Q: The target is a DUF4440 domain-containing protein from Bacteroidota, possibly one domain of it.

Target sequence: MNKRILTSLSLVFAFNSIFAQTNEEKYAKDVKSIDAIINAYYDVVSGSSSEPWEFERDKYIHSENAVITRLDENGKAESRTLEAEYIPIGLSPKENFYEKELKRIVSKYGNIAQVWSAFEIRTDPETESNIRGLNSVQLHFENGRWWIDSWTCEMESEKSSVVTEFLSN

Starting nanobody, numbered sequentially: EVQLVESGGGLVQAGGSLRLSCAASGSISNFLMVGWYRQAPGKQRVVVASITNYGSTNYSNSVKGRFTISRDNAKNTVYLQMNSLKPEDTAVYYCWLFTNWGVFYWGQGTQVTVSS

A: Every structure and binding outcome here comes from computation, not measurement.

Q: Binder Asn100 in CDR3 touches target Arg70 and hydrogen-bonds to Leu71's backbone. Binder Trp101 lies against target Ile68, Arg70, Glu78, Ser79, Arg80 and Glu85, hydrogen-bonding to Glu78. Does p.Asn100His + p.Trp101Tyr improve recognition?

A: No, predicted recognition worsens greatly. The variant cannot be placed reliably, so its contacts are unknown. Either mutation could be responsible.

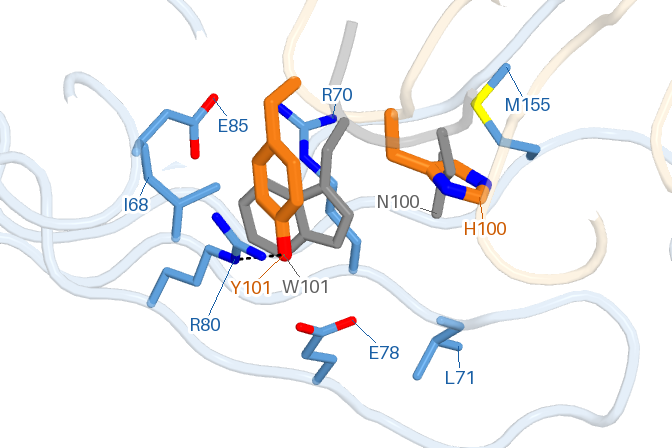
p.Asn100His + p.Trp101Tyr near target Arg70, Leu71 and Glu78, with old side chains gray, new ones orange and target residues blue. The close-ups each come from a single predicted structure, whose polar contacts are dashed; the text follows the consensus of the predictions, so the two can differ.

Q: Binder Leu32 in CDR1 contacts target Ile131 and Met155, and binder Val103 meets target Pro88. Does p.Leu32Thr + p.Val103Ile improve or worsen binding?

A: It sharply worsens predicted binding, again without a trustworthy pose. Threonine may cover the hydrophobic patch poorly, or isoleucine may crowd CDR3.

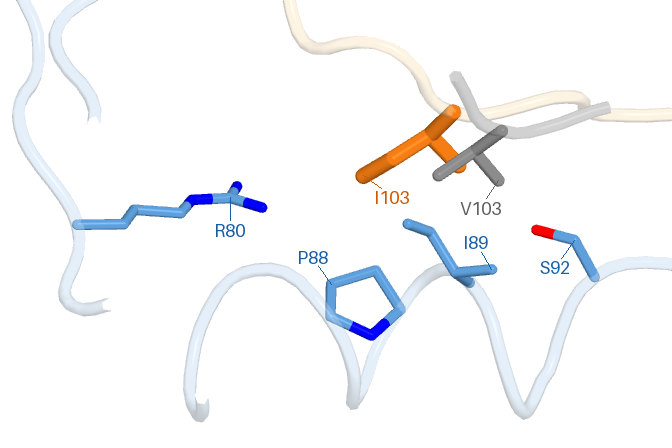
p.Val103Ile near target Pro88 and Ile89.

Q: Binder Gly102 only grazes target Ile89. Would p.Gly102Lys bind less well than the starting design?

A: No, it is predicted to bind better and becomes the current lead. Lysine forms a salt bridge with target Glu99, hydrogen-bonds to Tyr41 and rests against Phe97. These gains probably outweigh repulsion from the target's nearby Arg70.

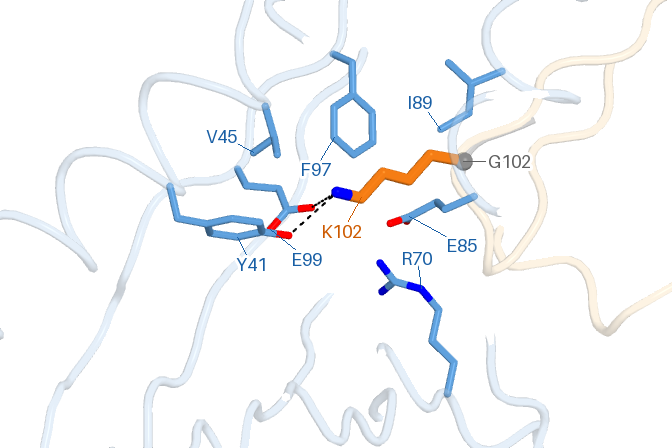
p.Gly102Lys among target Tyr41, Arg70, Phe97 and Glu99.

Q: Binder Trp101 still has its broad contact and hydrogen bond to target Glu78. Tell me whether p.Trp101Phe affects binding.

A: It seems to: predicted binding weakens greatly, and no dependable pose emerges. Tryptophan's larger ring and hydrogen-bonding NH probably help anchor CDR3.

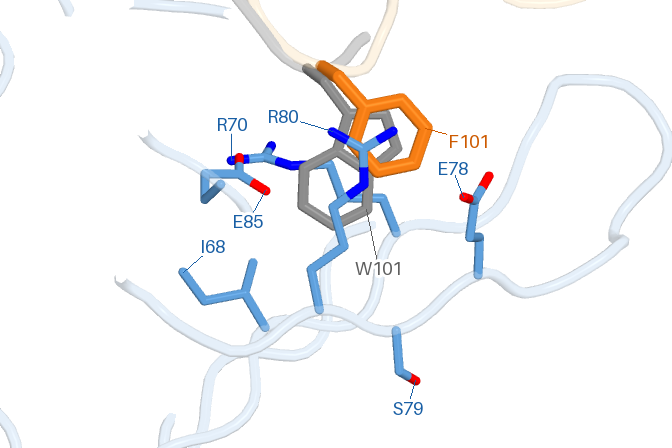
p.Trp101Phe near target Arg70, Glu78 and Arg80.

Q: Binder Tyr54 in CDR2 lies along target Glu156, Ser157 and Glu158; binder Phe98 touches target Phe97 and Ile121. Is p.Tyr54Phe + p.Phe98Leu affinity-enhancing, affinity-reducing or neutral?

A: Affinity-enhancing in the prediction, so both mutations enter the current lead. Binder Phe54 keeps the same neighbors, suggesting the hydroxyl is dispensable, while Leu98 retains only target Phe97. The contacts don't explain the gain.

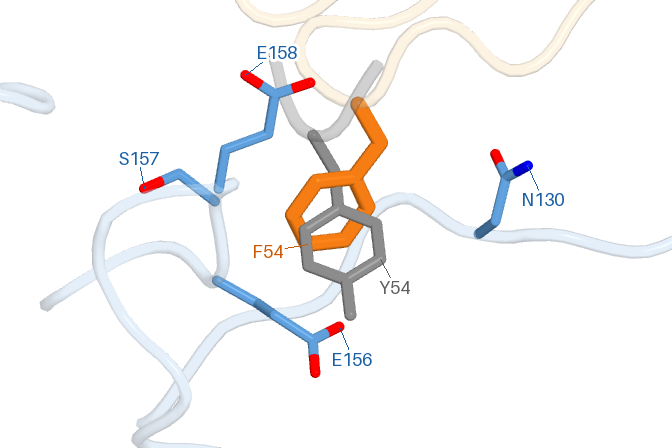
p.Tyr54Phe beside target Glu156, Ser157 and Glu158.

Q: Binder Met33 now contacts target Ile131, and binder Asn58 brushes target Thr127 and Glu128. Does p.Met33Phe + p.Asn58Gly make a better binder?

A: Yes, it is predicted to, and this becomes the current lead. Binder Phe33 reaches target Ile121, Thr123, Ser129, Asn130 and Ile131, while Gly58 stays marginal. Binder Ser50 and Ser56 gain hydrogen bonds to target Ser129 and the Asn130 backbone, respectively. The ring may fill space while glycine lets the target loop settle; their contributions aren't separated.

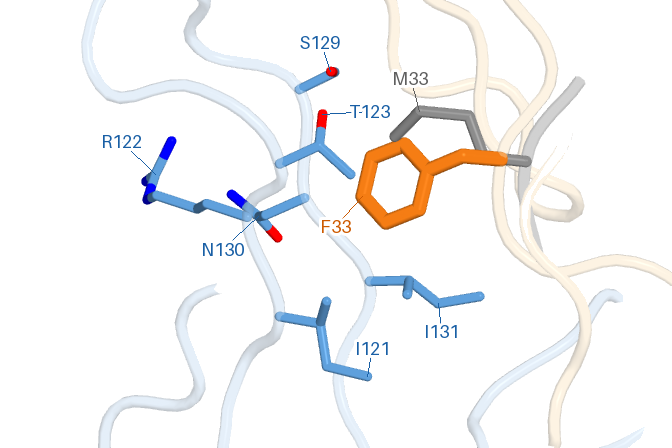
p.Met33Phe near target Ile121, Thr123 and Ile131.

Q: Binder Phe33 holds that patch, and binder Phe54 covers target Glu156 through Glu158. Does p.Phe33Met + p.Phe54Glu improve recognition?

A: No, modelled recognition worsens. Binder Met33 keeps only target Ile131, and binder Glu54 sits close to the like-charged target Glu156. CDR2 trades some hydrogen bonds for others. Lost packing and repulsion could both contribute.

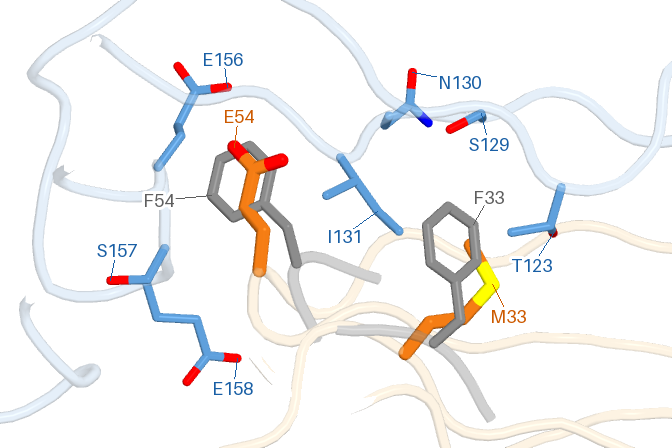
p.Phe33Met + p.Phe54Glu near target Ile131 and Glu156.

Q: Binder Val103 touches target Pro88 and Ile89, and binder Phe104 touches target Glu95 and Phe97. Does p.Val103Ile + p.Phe104Leu improve or worsen binding?

A: It worsens predicted binding greatly. Binder Ile103 keeps only target Pro88, Leu104 shifts to target Pro93, and binder Asn100 loses its grip on target Arg70 and Leu71. The pair may displace CDR3.

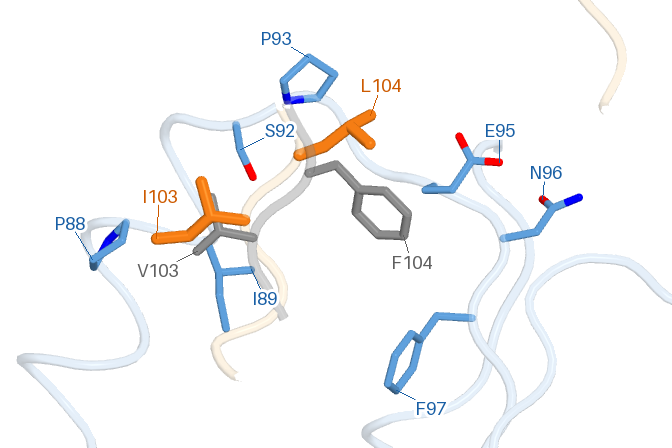
p.Val103Ile + p.Phe104Leu near target Pro88, Pro93 and Phe97.

Q: Binder Leu32 rests on target Ile131 and Met155. Would p.Leu32Glu bind less well than the current lead?

A: Yes, less well, by prediction. Glutamate loses target Met155, and binder Asn100 and Trp106 lose hydrogen bonds. A charge probably suits this hydrophobic patch poorly.

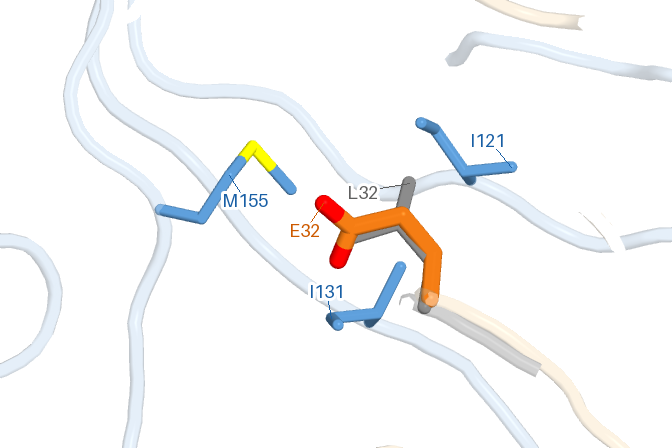
p.Leu32Glu beside target Ile131 and Met155.

Q: Binder Phe104 spans target Glu95 and Phe97. Tell me whether p.Phe104Ile affects binding.

A: It seems to: computed binding weakens sharply. Isoleucine keeps target Glu95 but loses Phe97, and binder Phe33 and Ser56 lose contacts with target Asn130. Branching near the backbone may fit badly here.

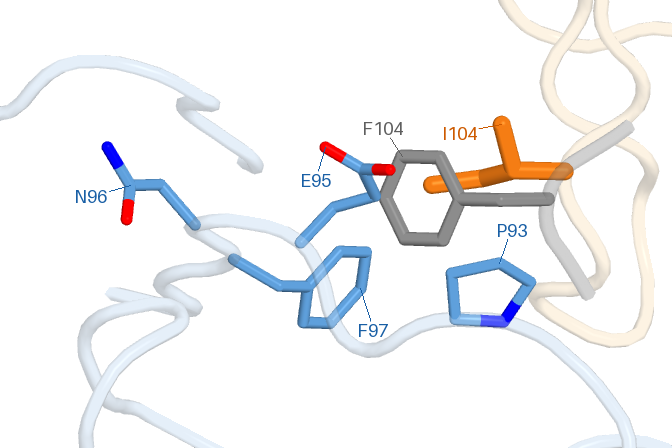
p.Phe104Ile near target Glu95 and Phe97.

Q: Binder Ser29 hydrogen-bonds to target Glu73, and binder Leu98 contacts target Phe97. How would you classify p.Ser29Gly + p.Leu98Phe?

A: As strongly affinity-reducing in the model. Glycine gives up the hydrogen bond, binder Phe98 still meets target Phe97, and contacts slip in CDR1 and CDR2. The missing hydroxyl or the restored bulk could be responsible.

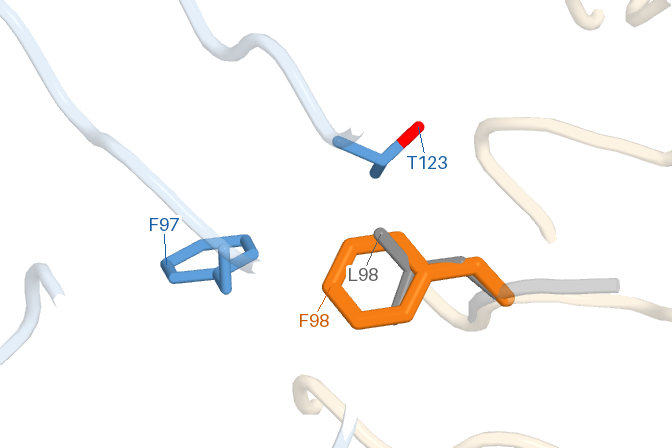
p.Leu98Phe near target Phe97 and Thr123.

Q: Binder Phe54 lines target Glu156 through Glu158; binder Trp101 contacts target Ile68, Arg70, Glu78, Arg80 and Glu85. Does p.Phe54Tyr + p.Trp101Phe make a better binder?

A: No, a much worse one is predicted. Binder Tyr54 keeps its neighbors, but Phe101 loses target Ile68, Glu85 and the Glu78 hydrogen bond. Binder Arg45 also loses its salt bridge to target Glu95. Since p.Trp101Phe alone is so damaging, it is the likelier cause.

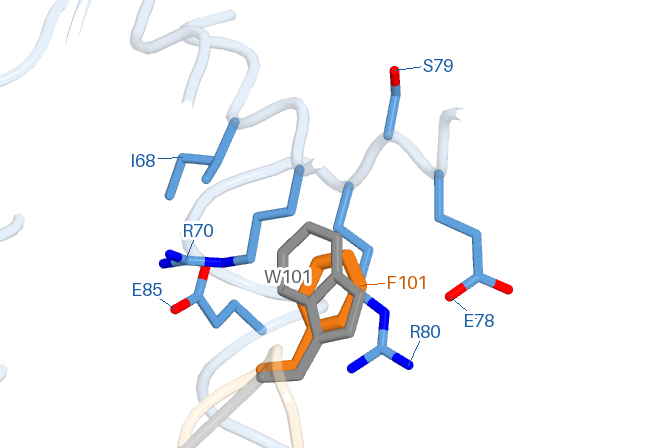
p.Trp101Phe near target Ile68, Glu78 and Glu85.

Q: Binder Ser29 bonds to target Glu73, and binder Thr52 sits against target Asn130 and Ile131. Does p.Ser29Tyr + p.Thr52Asp improve recognition?

A: No, predicted recognition falls steeply. Tyrosine touches target Glu73 without hydrogen-bonding, aspartate hardly reaches target Asn130, and binder Phe33 loses much of its packing. The lost bond, or a charge near target Ile131, may explain it.

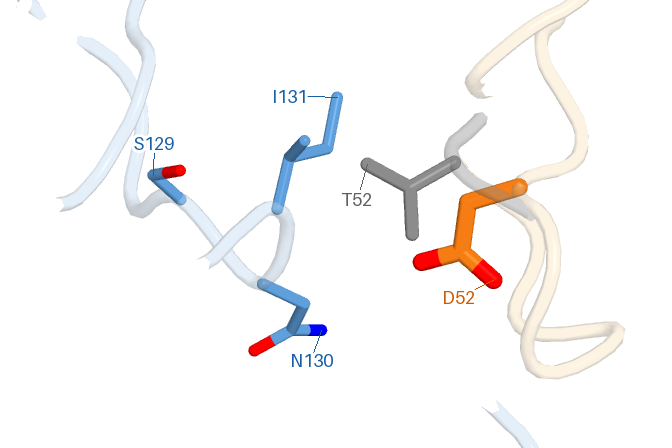
p.Thr52Asp near target Asn130 and Ile131.

Q: Binder Ser50 hydrogen-bonds to target Ser129, and binder Phe104 contacts target Glu95 and Phe97. Does p.Ser50Asp + p.Phe104Leu improve or worsen binding?

A: Neither; it looks neutral in the prediction, and the current lead stays. Aspartate hydrogen-bonds to target Thr127 and Ser129, and leucine contacts target Pro93 and Glu95, while binder Asn100 and Trp106 lose hydrogen bonds. Gains may offset losses. Leucine's tolerance here also casts suspicion on p.Val103Ile in their earlier pairing.

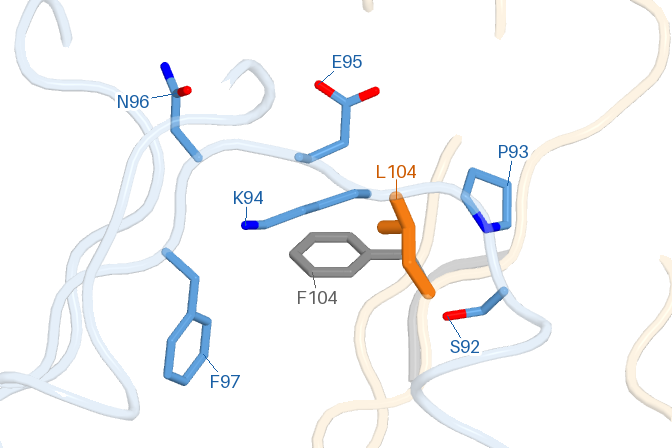
p.Phe104Leu near target Pro93, Glu95 and Phe97.

Q: Binder Trp96 leans on target Thr123. Would p.Trp96Thr bind less well than the current lead?

A: Yes, weaker binding is expected. Threonine makes no lasting target contact. Binder Tyr37 gains a hydrogen bond to target Thr123, but binder Phe33 loses much of its packing, suggesting that tryptophan supports that region.

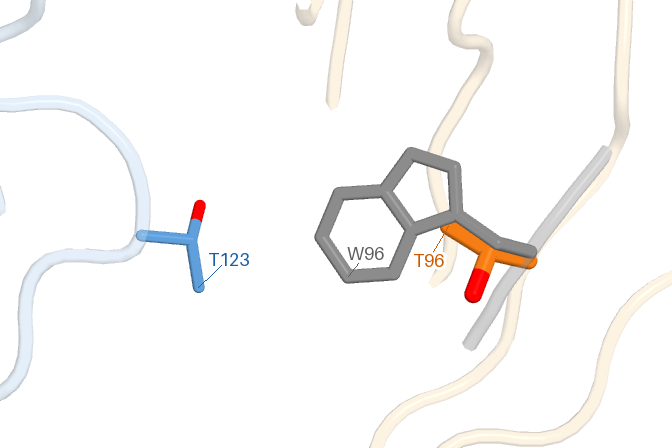
p.Trp96Thr beside target Thr123.

Q: Which design is best overall?

A: The one carrying p.Met33Phe + p.Tyr54Phe + p.Asn58Gly + p.Phe98Leu + p.Gly102Lys. It is predicted to bind far better than the start, with a confidently modelled interface.

Its sequence: EVQLVESGGGLVQAGGSLRLSCAASGSISNFLFVGWYRQAPGKQRVVVASITNFGSTGYSNSVKGRFTISRDNAKNTVYLQMNSLKPEDTAVYYCWLLTNWKVFYWGQGTQVTVSS

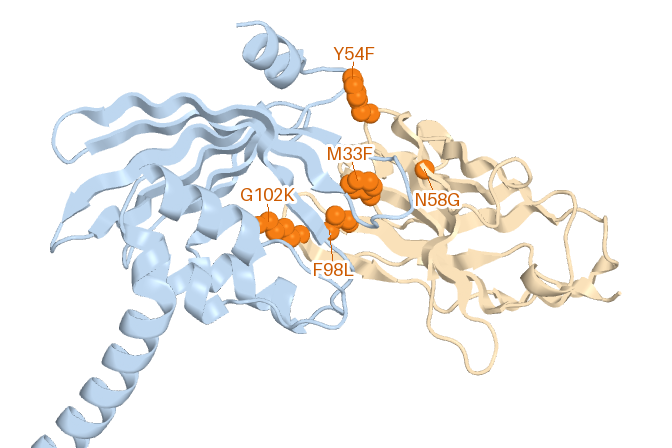
The final complex, with the target pale blue, the binder pale orange and side chains differing from the start as orange spheres.

Q: What does this target want from a binder?

A: The predictions favor tryptophan at binder position 101, bonding to target Glu78, and lysine at 102, reaching target Glu99 and Tyr41. They also favor hydrophobic cover around target Ile131 and Thr123, from binder Leu32, Phe33 and Trp96. Phenylalanine suits binder position 104, though leucine is tolerated alongside Asp50.

Evidence from paired mutations is less certain, but supports binder Phe33, Phe54, Gly58 and Leu98, and keeping Ser29, Thr52, Asn100 and Val103.

The predictions disfavor smaller rings at binder position 101, isoleucine at 104, threonine at 96 and glutamate at 32. More tentatively, they disfavor acidic side chains at 52 and 54 and isoleucine at 103.